# Substitutions in an antibody Fv modelled against an XRE-family regulator

A tryptophan in a loop was the most distinctive residue of the site, set beside a helix bearing arginine, serine, alanine and aspartate side chains. The target was a DNA-binding transcriptional regulator of the XRE family from Paenibacillaceae, possibly a single domain of it, and the binder was an antibody Fv. All structures and binding effects described here were computed, and none was measured.

Target sequence: MLIWMLRSLMADRGIWSGAELARLLEERAGYRLSAPSISALLTQQPRQMKADTLDALCTALDCTPGELWRHTPRGQAEGA

Starting design: VH: QVQLQQSGAELVKPGASVKISCKASGVSPTRNNFNWVKQRPGKGLEWIGQIDTRYGRINYNGKFKGKATLTADKSSSTAYMQLSSLSSEDSAVYFCARKPDDSPFLYLAYWGQGTSVTVSS VL: DIQMTQTTSSLSASLGDRVTISCRASQDINNFLNWYQQKPDGTVKLLIYYASLLASGVPSRFSGSGSGTDYSLTISNLEQEDIATYFCQQDRDPVFTFGGGTKLEIK

Numbering runs sequentially along each chain. Binder residues are labelled heavy or light, and all others belong to the target. In the starting model, heavy Q50, light P94 and light F96 lay against the tryptophan, W16. Heavy R31 and heavy K99 engaged S8 and D12, CDR-H2 met R13, and both CDR-H3 and the light chain reached R7. Each mutant was made from the running best, initially the starting design, and compared with it.

## Heavy D102N

All told, the heavy D102N mutant was predicted to bind about as well as the starting design and was not kept. The CDR-H3 aspartate had rested against R70, whereas the asparagine hydrogen-bonded to it through its main chain. Hydrogen bonds from heavy R31 to S8 and from heavy Y55 to D62 disappeared. A negative charge beside R70 therefore seemed dispensable.

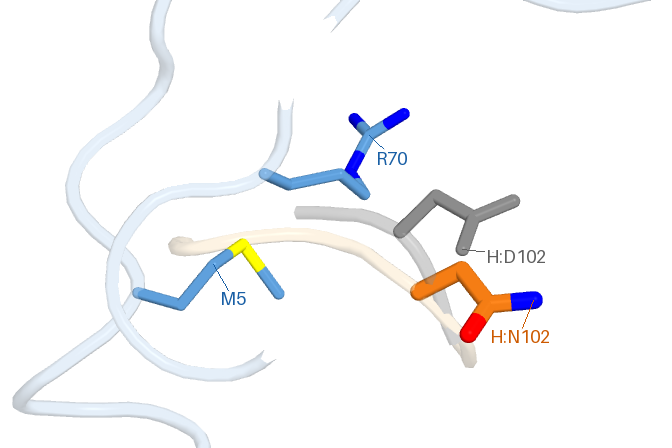
Heavy D102N near target M5 and R70, with the old side chain in gray, the new one in orange and target residues in blue. The close-ups each come from a single predicted structure, whose polar contacts are dashed; the text goes by what most predictions agree on, which may be fewer bonds.

## Heavy Y55F, heavy L106M and light F96W

With heavy Y55F, heavy L106M and light F96W together, the modelled interaction was disfavoured, and the starting design stood. The CDR-H2 tyrosine had hydrogen-bonded to R13 and the D62 backbone, the CDR-H3 leucine had lain against R7 and A11, and the CDR-L3 phenylalanine had met W16. The mutant could not be placed reliably on the target, and no single substitution could be blamed.

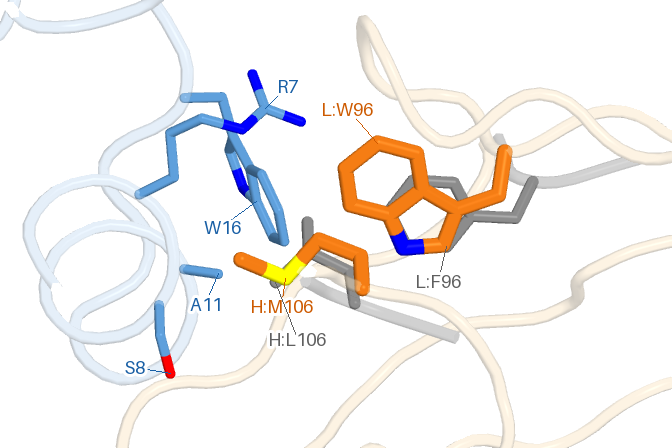
Heavy L106M and light F96W with target R7, S8, A11 and W16.

## Heavy R31V

Relative to the running best, heavy R31V probably bound about the same according to the model, and it was set aside. The CDR-H1 arginine had formed a hydrogen bond to S8 and a salt bridge with D12, while valine made no lasting contact. The contacts did not explain why this loss cost so little.

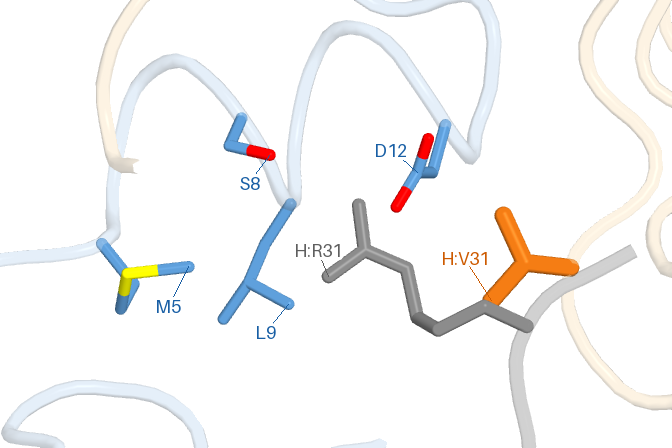
Heavy R31V beside target M5, S8, L9 and D12.

## Light R92L

Overall, the light R92L mutant was predicted to bind far more strongly and became the running best. This CDR-L3 position hydrogen-bonded to R7 through its main chain both before and after, so the benefit may have come from removing a positive charge near the target arginine. The heavy chain also adjusted: heavy N33 replaced heavy Q50 as partner of the A11 backbone, heavy K99 settled against A11, and heavy R57 against G14. Heavy D52 no longer held its charge close to D12.

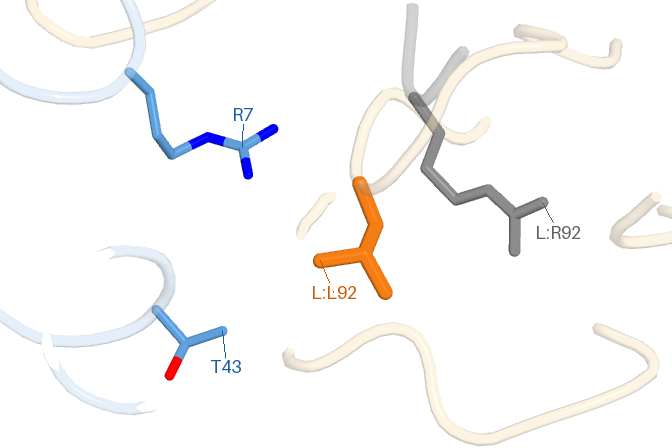
Light R92L with target R7 and T43.

## Heavy K99N

Under heavy K99N, the computed interaction was strongly disfavoured, and the substitution was discarded. The CDR-H3 lysine had combined a salt bridge to D12, a hydrogen bond to S8 and packing against A11. Asparagine is shorter and neutral, and the mutant had no dependable binding geometry, suggesting that the reach and charge of lysine helped anchor the Fv on the helix.

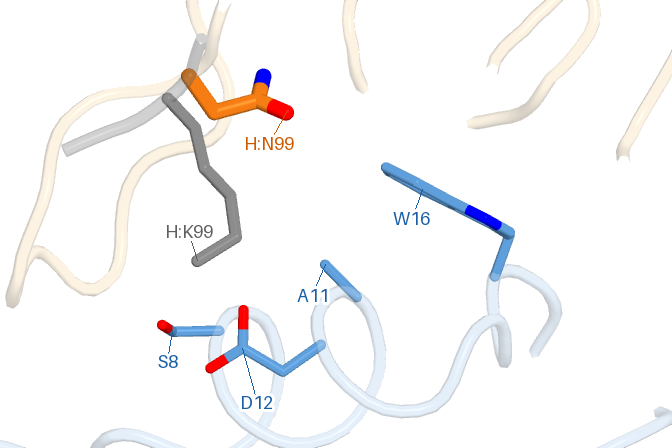
Heavy K99N with target S8, A11, D12 and W16.

## Heavy R31Y

Compared with the running best, heavy R31Y was expected to bind far worse and was dropped. The salt bridge to D12 gave way to a tyrosine that only grazed D12 and E67, and heavy N33 lost its bond to A11. Since valine had been tolerated here, the missing charge was an incomplete explanation. The ring may have fitted poorly, or the arginine may have mattered more after light R92L.

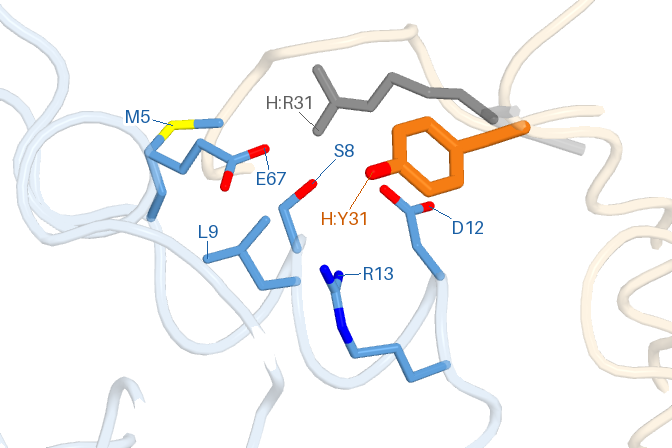
Heavy R31Y among target M5, S8, L9, D12, R13 and E67.

## Heavy I58T

On balance, the heavy I58T mutant bound more strongly in the prediction and was carried forward. The CDR-H2 isoleucine had only brushed W16, but with threonine the main chain hydrogen-bonded to it. Heavy N33 also gained packing against A11, and heavy R54 against R13. Because the new bond did not use the threonine hydroxyl, the effect was probably indirect, perhaps a small adjustment of the loop.

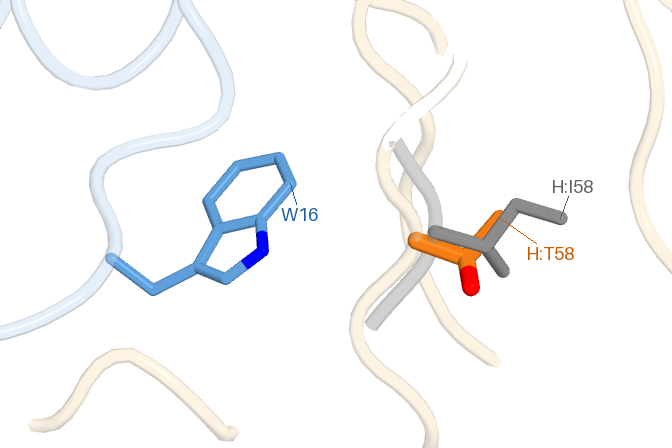
Heavy I58T next to target W16.

## Heavy Y55N

With heavy Y55N, the predicted interaction was heavily disfavoured, leaving the running best unchanged. The tyrosine had lain against R13, whereas asparagine found no stable partner and the Fv shifted on the target. Heavy N33 left A11 and heavy Q50 left W16, and new contacts, including a salt bridge from heavy R54 to E67, evidently did not compensate. In this background, the ring appeared to steady the binding orientation.

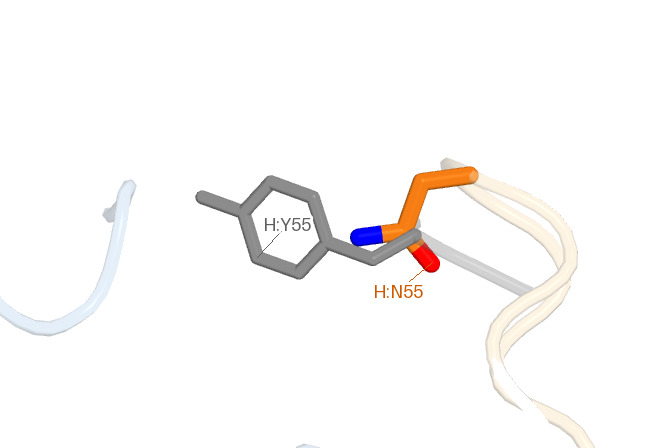
Heavy Y55N, with the old binder laid onto the new pose and no target residue near enough to draw.

## Heavy P100M, S103H and L106N

Against the running best, the CDR-H3 combination of heavy P100M, S103H and L106N was predicted to bind much worse and was not retained. Methionine lost the proline's marginal contact with S8, histidine preserved the serine's main-chain bond to S8, and asparagine exchanged the leucine's packing on R7 for a hydrogen bond to its backbone. The salt bridge from heavy R31 to D12 also broke. Lost packing and charge pairing may have outweighed the new bonds, although the substitutions were not separated.

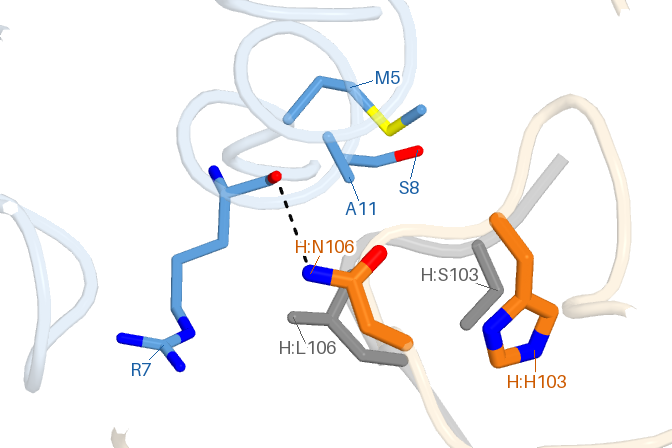
Heavy L106N and S103H with target M5, R7, S8 and A11.

## Heavy T58V

All told, the heavy T58V mutant showed no clear difference in predicted binding, so threonine stayed. Valine, similar in shape but without a hydroxyl, lost the main-chain bond to W16 and made only glancing contact. Neither the hydroxyl nor that bond appeared essential, which left the earlier gain from threonine only partly explained.

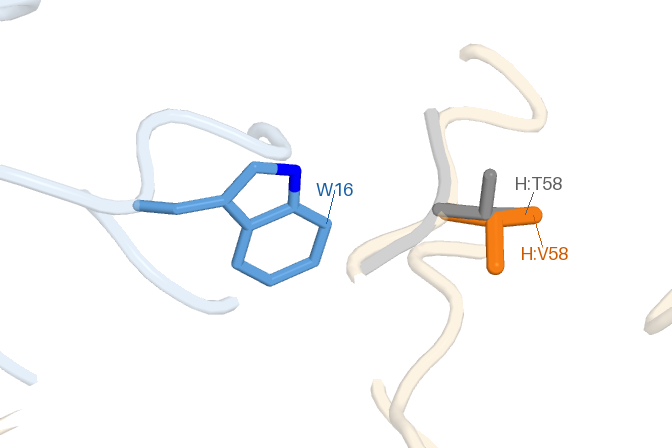
Heavy T58V next to target W16.

## Heavy I51P, R54F and Y55F

Under heavy I51P, R54F and Y55F, all in CDR-H2, the modelled interaction was disfavoured, and none was kept. Proline lost the isoleucine's faint contact with W16. Heavy F54 lay against R13 and D62 but could not reproduce the arginine's salt bridge to D62, while heavy F55 extended from R13 to I15, R28, L61 and D62. Meanwhile, heavy N33 lost its bond to A11, and heavy T58 its bond to W16. The wider aromatic contact apparently did not offset these losses or possible strain from proline.

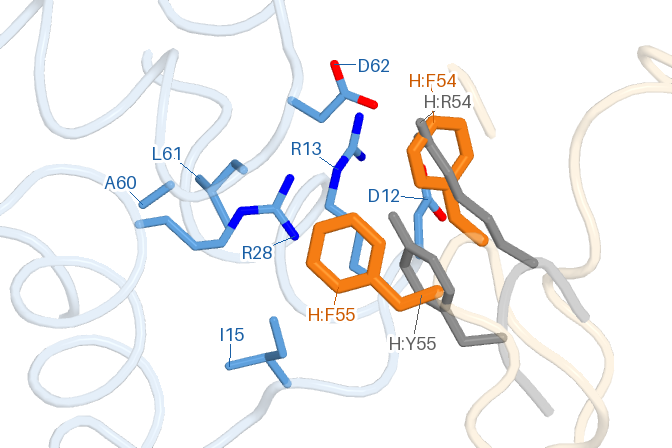
Heavy Y55F and R54F with target D12, R13, I15, R28, A60, L61 and D62.

## Heavy N33K, heavy I51L and light F32H

Relative to the running best, the mutant with heavy N33K, heavy I51L and light F32H was computed to bind far worse and was abandoned. The CDR-H1 asparagine had fitted against A11 and bonded to its backbone, the isoleucine had skimmed W16, and the CDR-L1 phenylalanine had lain against R7 and T43. No trustworthy complex emerged. Crowding by lysine or weaker packing by histidine was plausible, but neither was tested alone.

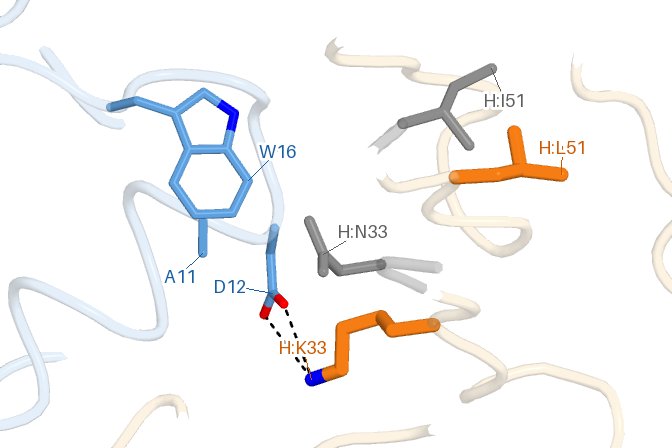
Heavy N33K and I51L with target A11, D12 and W16.

## Heavy D52A

Overall, the heavy D52A mutant was expected to bind more strongly and became the running best. The CDR-H2 aspartate had pressed against D12, R13 and G14, while alanine packed against R13 and W16. Removing a carboxylate beside D12 probably relieved repulsion, and the methyl group suited the neighbouring tryptophan. The gain came despite heavy N33 losing its packing on A11.

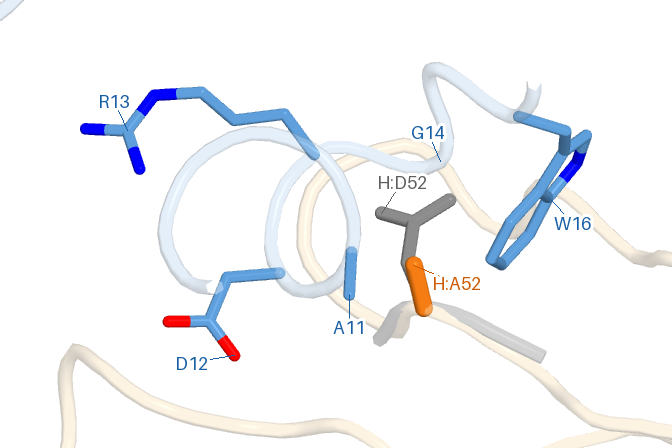
Heavy D52A with target A11, D12, R13, G14 and W16.

## Heavy Y55N in the heavy A52 background

With heavy Y55N in this background, the predicted interaction was essentially unaffected, and the substitution was not adopted at this stage. The tyrosine now made only slight contact with R13 and D62, and asparagine hydrogen-bonded to the R13 backbone. The contrast with the earlier heavy Y55N mutant suggested that heavy D52A had made the ring dispensable.

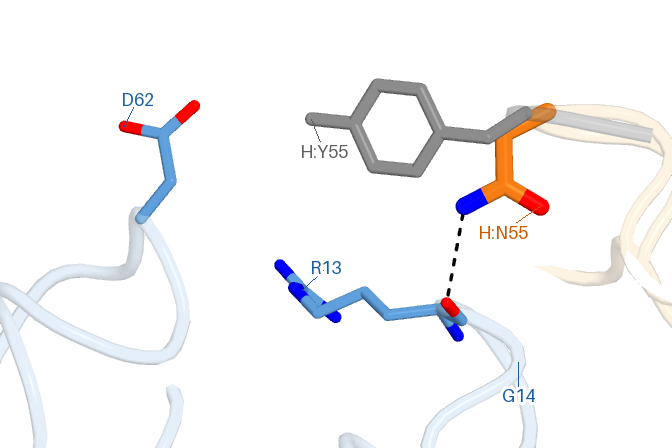
Heavy Y55N with target R13, G14 and D62.

## Heavy R31S, A52Y and R57I

Compared with the running best, heavy R31S, A52Y and R57I together probably bound far worse, as modelled, and were discarded. Serine lost the arginine's contacts with S8 and D12, and tyrosine lay against D12 instead of R13 and W16. In CDR-H2, isoleucine met R13 but gave up the arginine's hydrogen bond to G14 and salt bridge to E20. Heavy R54 also lost its pairing with D62. The loss of charge pairing and the added bulk could both have contributed.

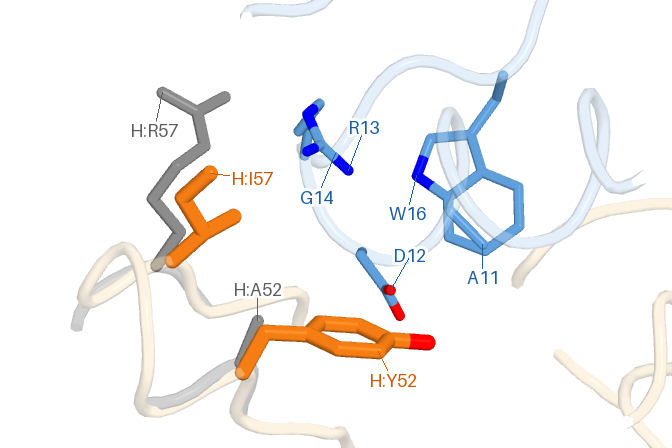
Heavy R57I and A52Y with target A11, D12, R13, G14 and W16, the old binder laid onto the new pose.

## Heavy A109G

On balance, the heavy A109G mutant was predicted to bind no differently, and alanine remained. Neither residue at this CDR-H3 position made persistent contact with the target, consistent with the removal of a methyl group having little effect.

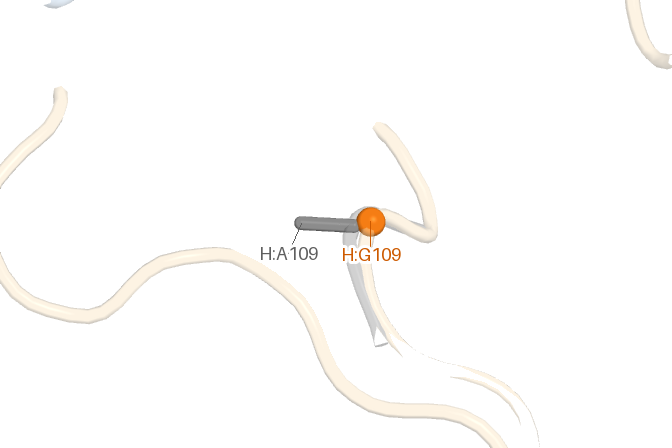
Heavy A109G, with no target residue close enough to be drawn.

## Heavy N33V, Y55N and P100N

Under heavy N33V, Y55N and P100N, the computed interaction was favoured, and all were carried forward. Valine traded the asparagine's bond to the A11 backbone for nonpolar packing against A11 and W16. Heavy N55 again bonded to the R13 backbone, while heavy N100 lacked even the proline's slight contact with S8. Light P94 gained contact with S17, although heavy R54 lost its salt bridge to D62. Heavy Y55N alone had been neutral, and the valine packing was an attractive explanation, but it was never isolated.

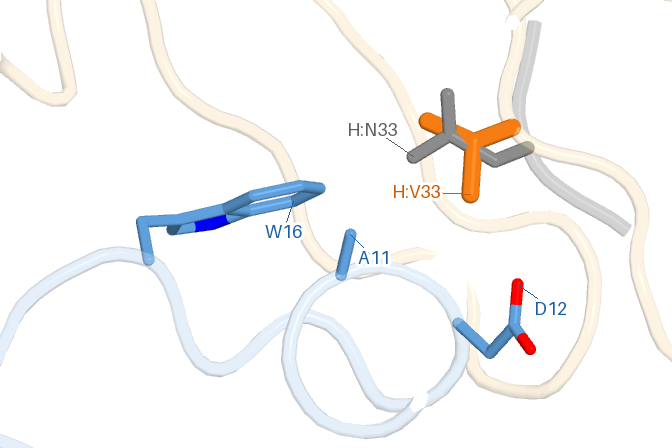
Heavy N33V with target A11, D12 and W16.

## Heavy T58I

Relative to the running best, heavy T58I was predicted to bind about the same, and threonine was retained. Restoring isoleucine reduced the main-chain bond with W16 to a marginal contact. The earlier advantage of threonine thus seemed to depend on background, possibly because heavy V33 and A52 now supported W16.

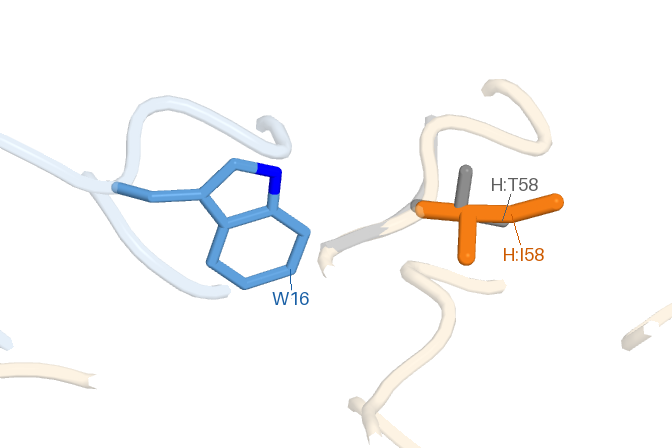
Heavy T58I next to target W16.

## The final design and the preferences of the site

The best design overall carried light R92L and heavy N33V, D52A, Y55N, I58T and P100N. It was predicted to bind far better than the starting design, with a confidently modelled interface.

Final design: VH: QVQLQQSGAELVKPGASVKISCKASGVSPTRNVFNWVKQRPGKGLEWIGQIATRNGRTNYNGKFKGKATLTADKSSSTAYMQLSSLSSEDSAVYFCARKNDDSPFLYLAYWGQGTSVTVSS VL: DIQMTQTTSSLSASLGDRVTISCRASQDINNFLNWYQQKPDGTVKLLIYYASLLASGVPSRFSGSGSGTDYSLTISNLEQEDIATYFCQQDLDPVFTFGGGTKLEIK

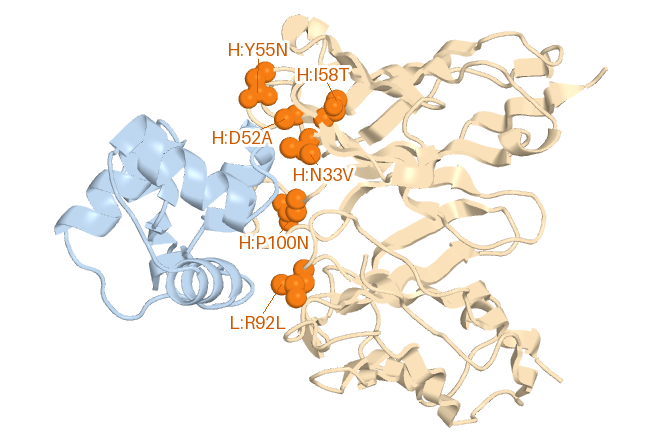
The whole final complex, with the target in pale blue, the binder in pale orange and side chains that differ from the start as orange spheres.

The predictions favoured a binder that surrounded W16 with compact side chains and met D12 with positive charge. Heavy V33, A52, Q50 and N59 and light P94 packed around the tryptophan, while heavy position 58 tolerated threonine, valine or isoleucine, depending on background. A long, basic residue at heavy position 99 had the clearest support as an anchor on S8 and D12. Heavy R31 reinforced it, though less consistently, and heavy R57 paired with E20. Nonpolar heavy L106 and light F32 covered R7, and heavy P104 lay against I3 and M5, although these positions were not tested singly.

The predictions argued against a positive charge at light position 92 near R7, a carboxylate at heavy position 52 near D12, and tyrosine at heavy position 31. Extra aromatic contact around R13 brought no benefit in the combination tried. There the predictions favoured keeping tyrosine at heavy position 55 while heavy D52 remained, and accepted asparagine once alanine had replaced that aspartate.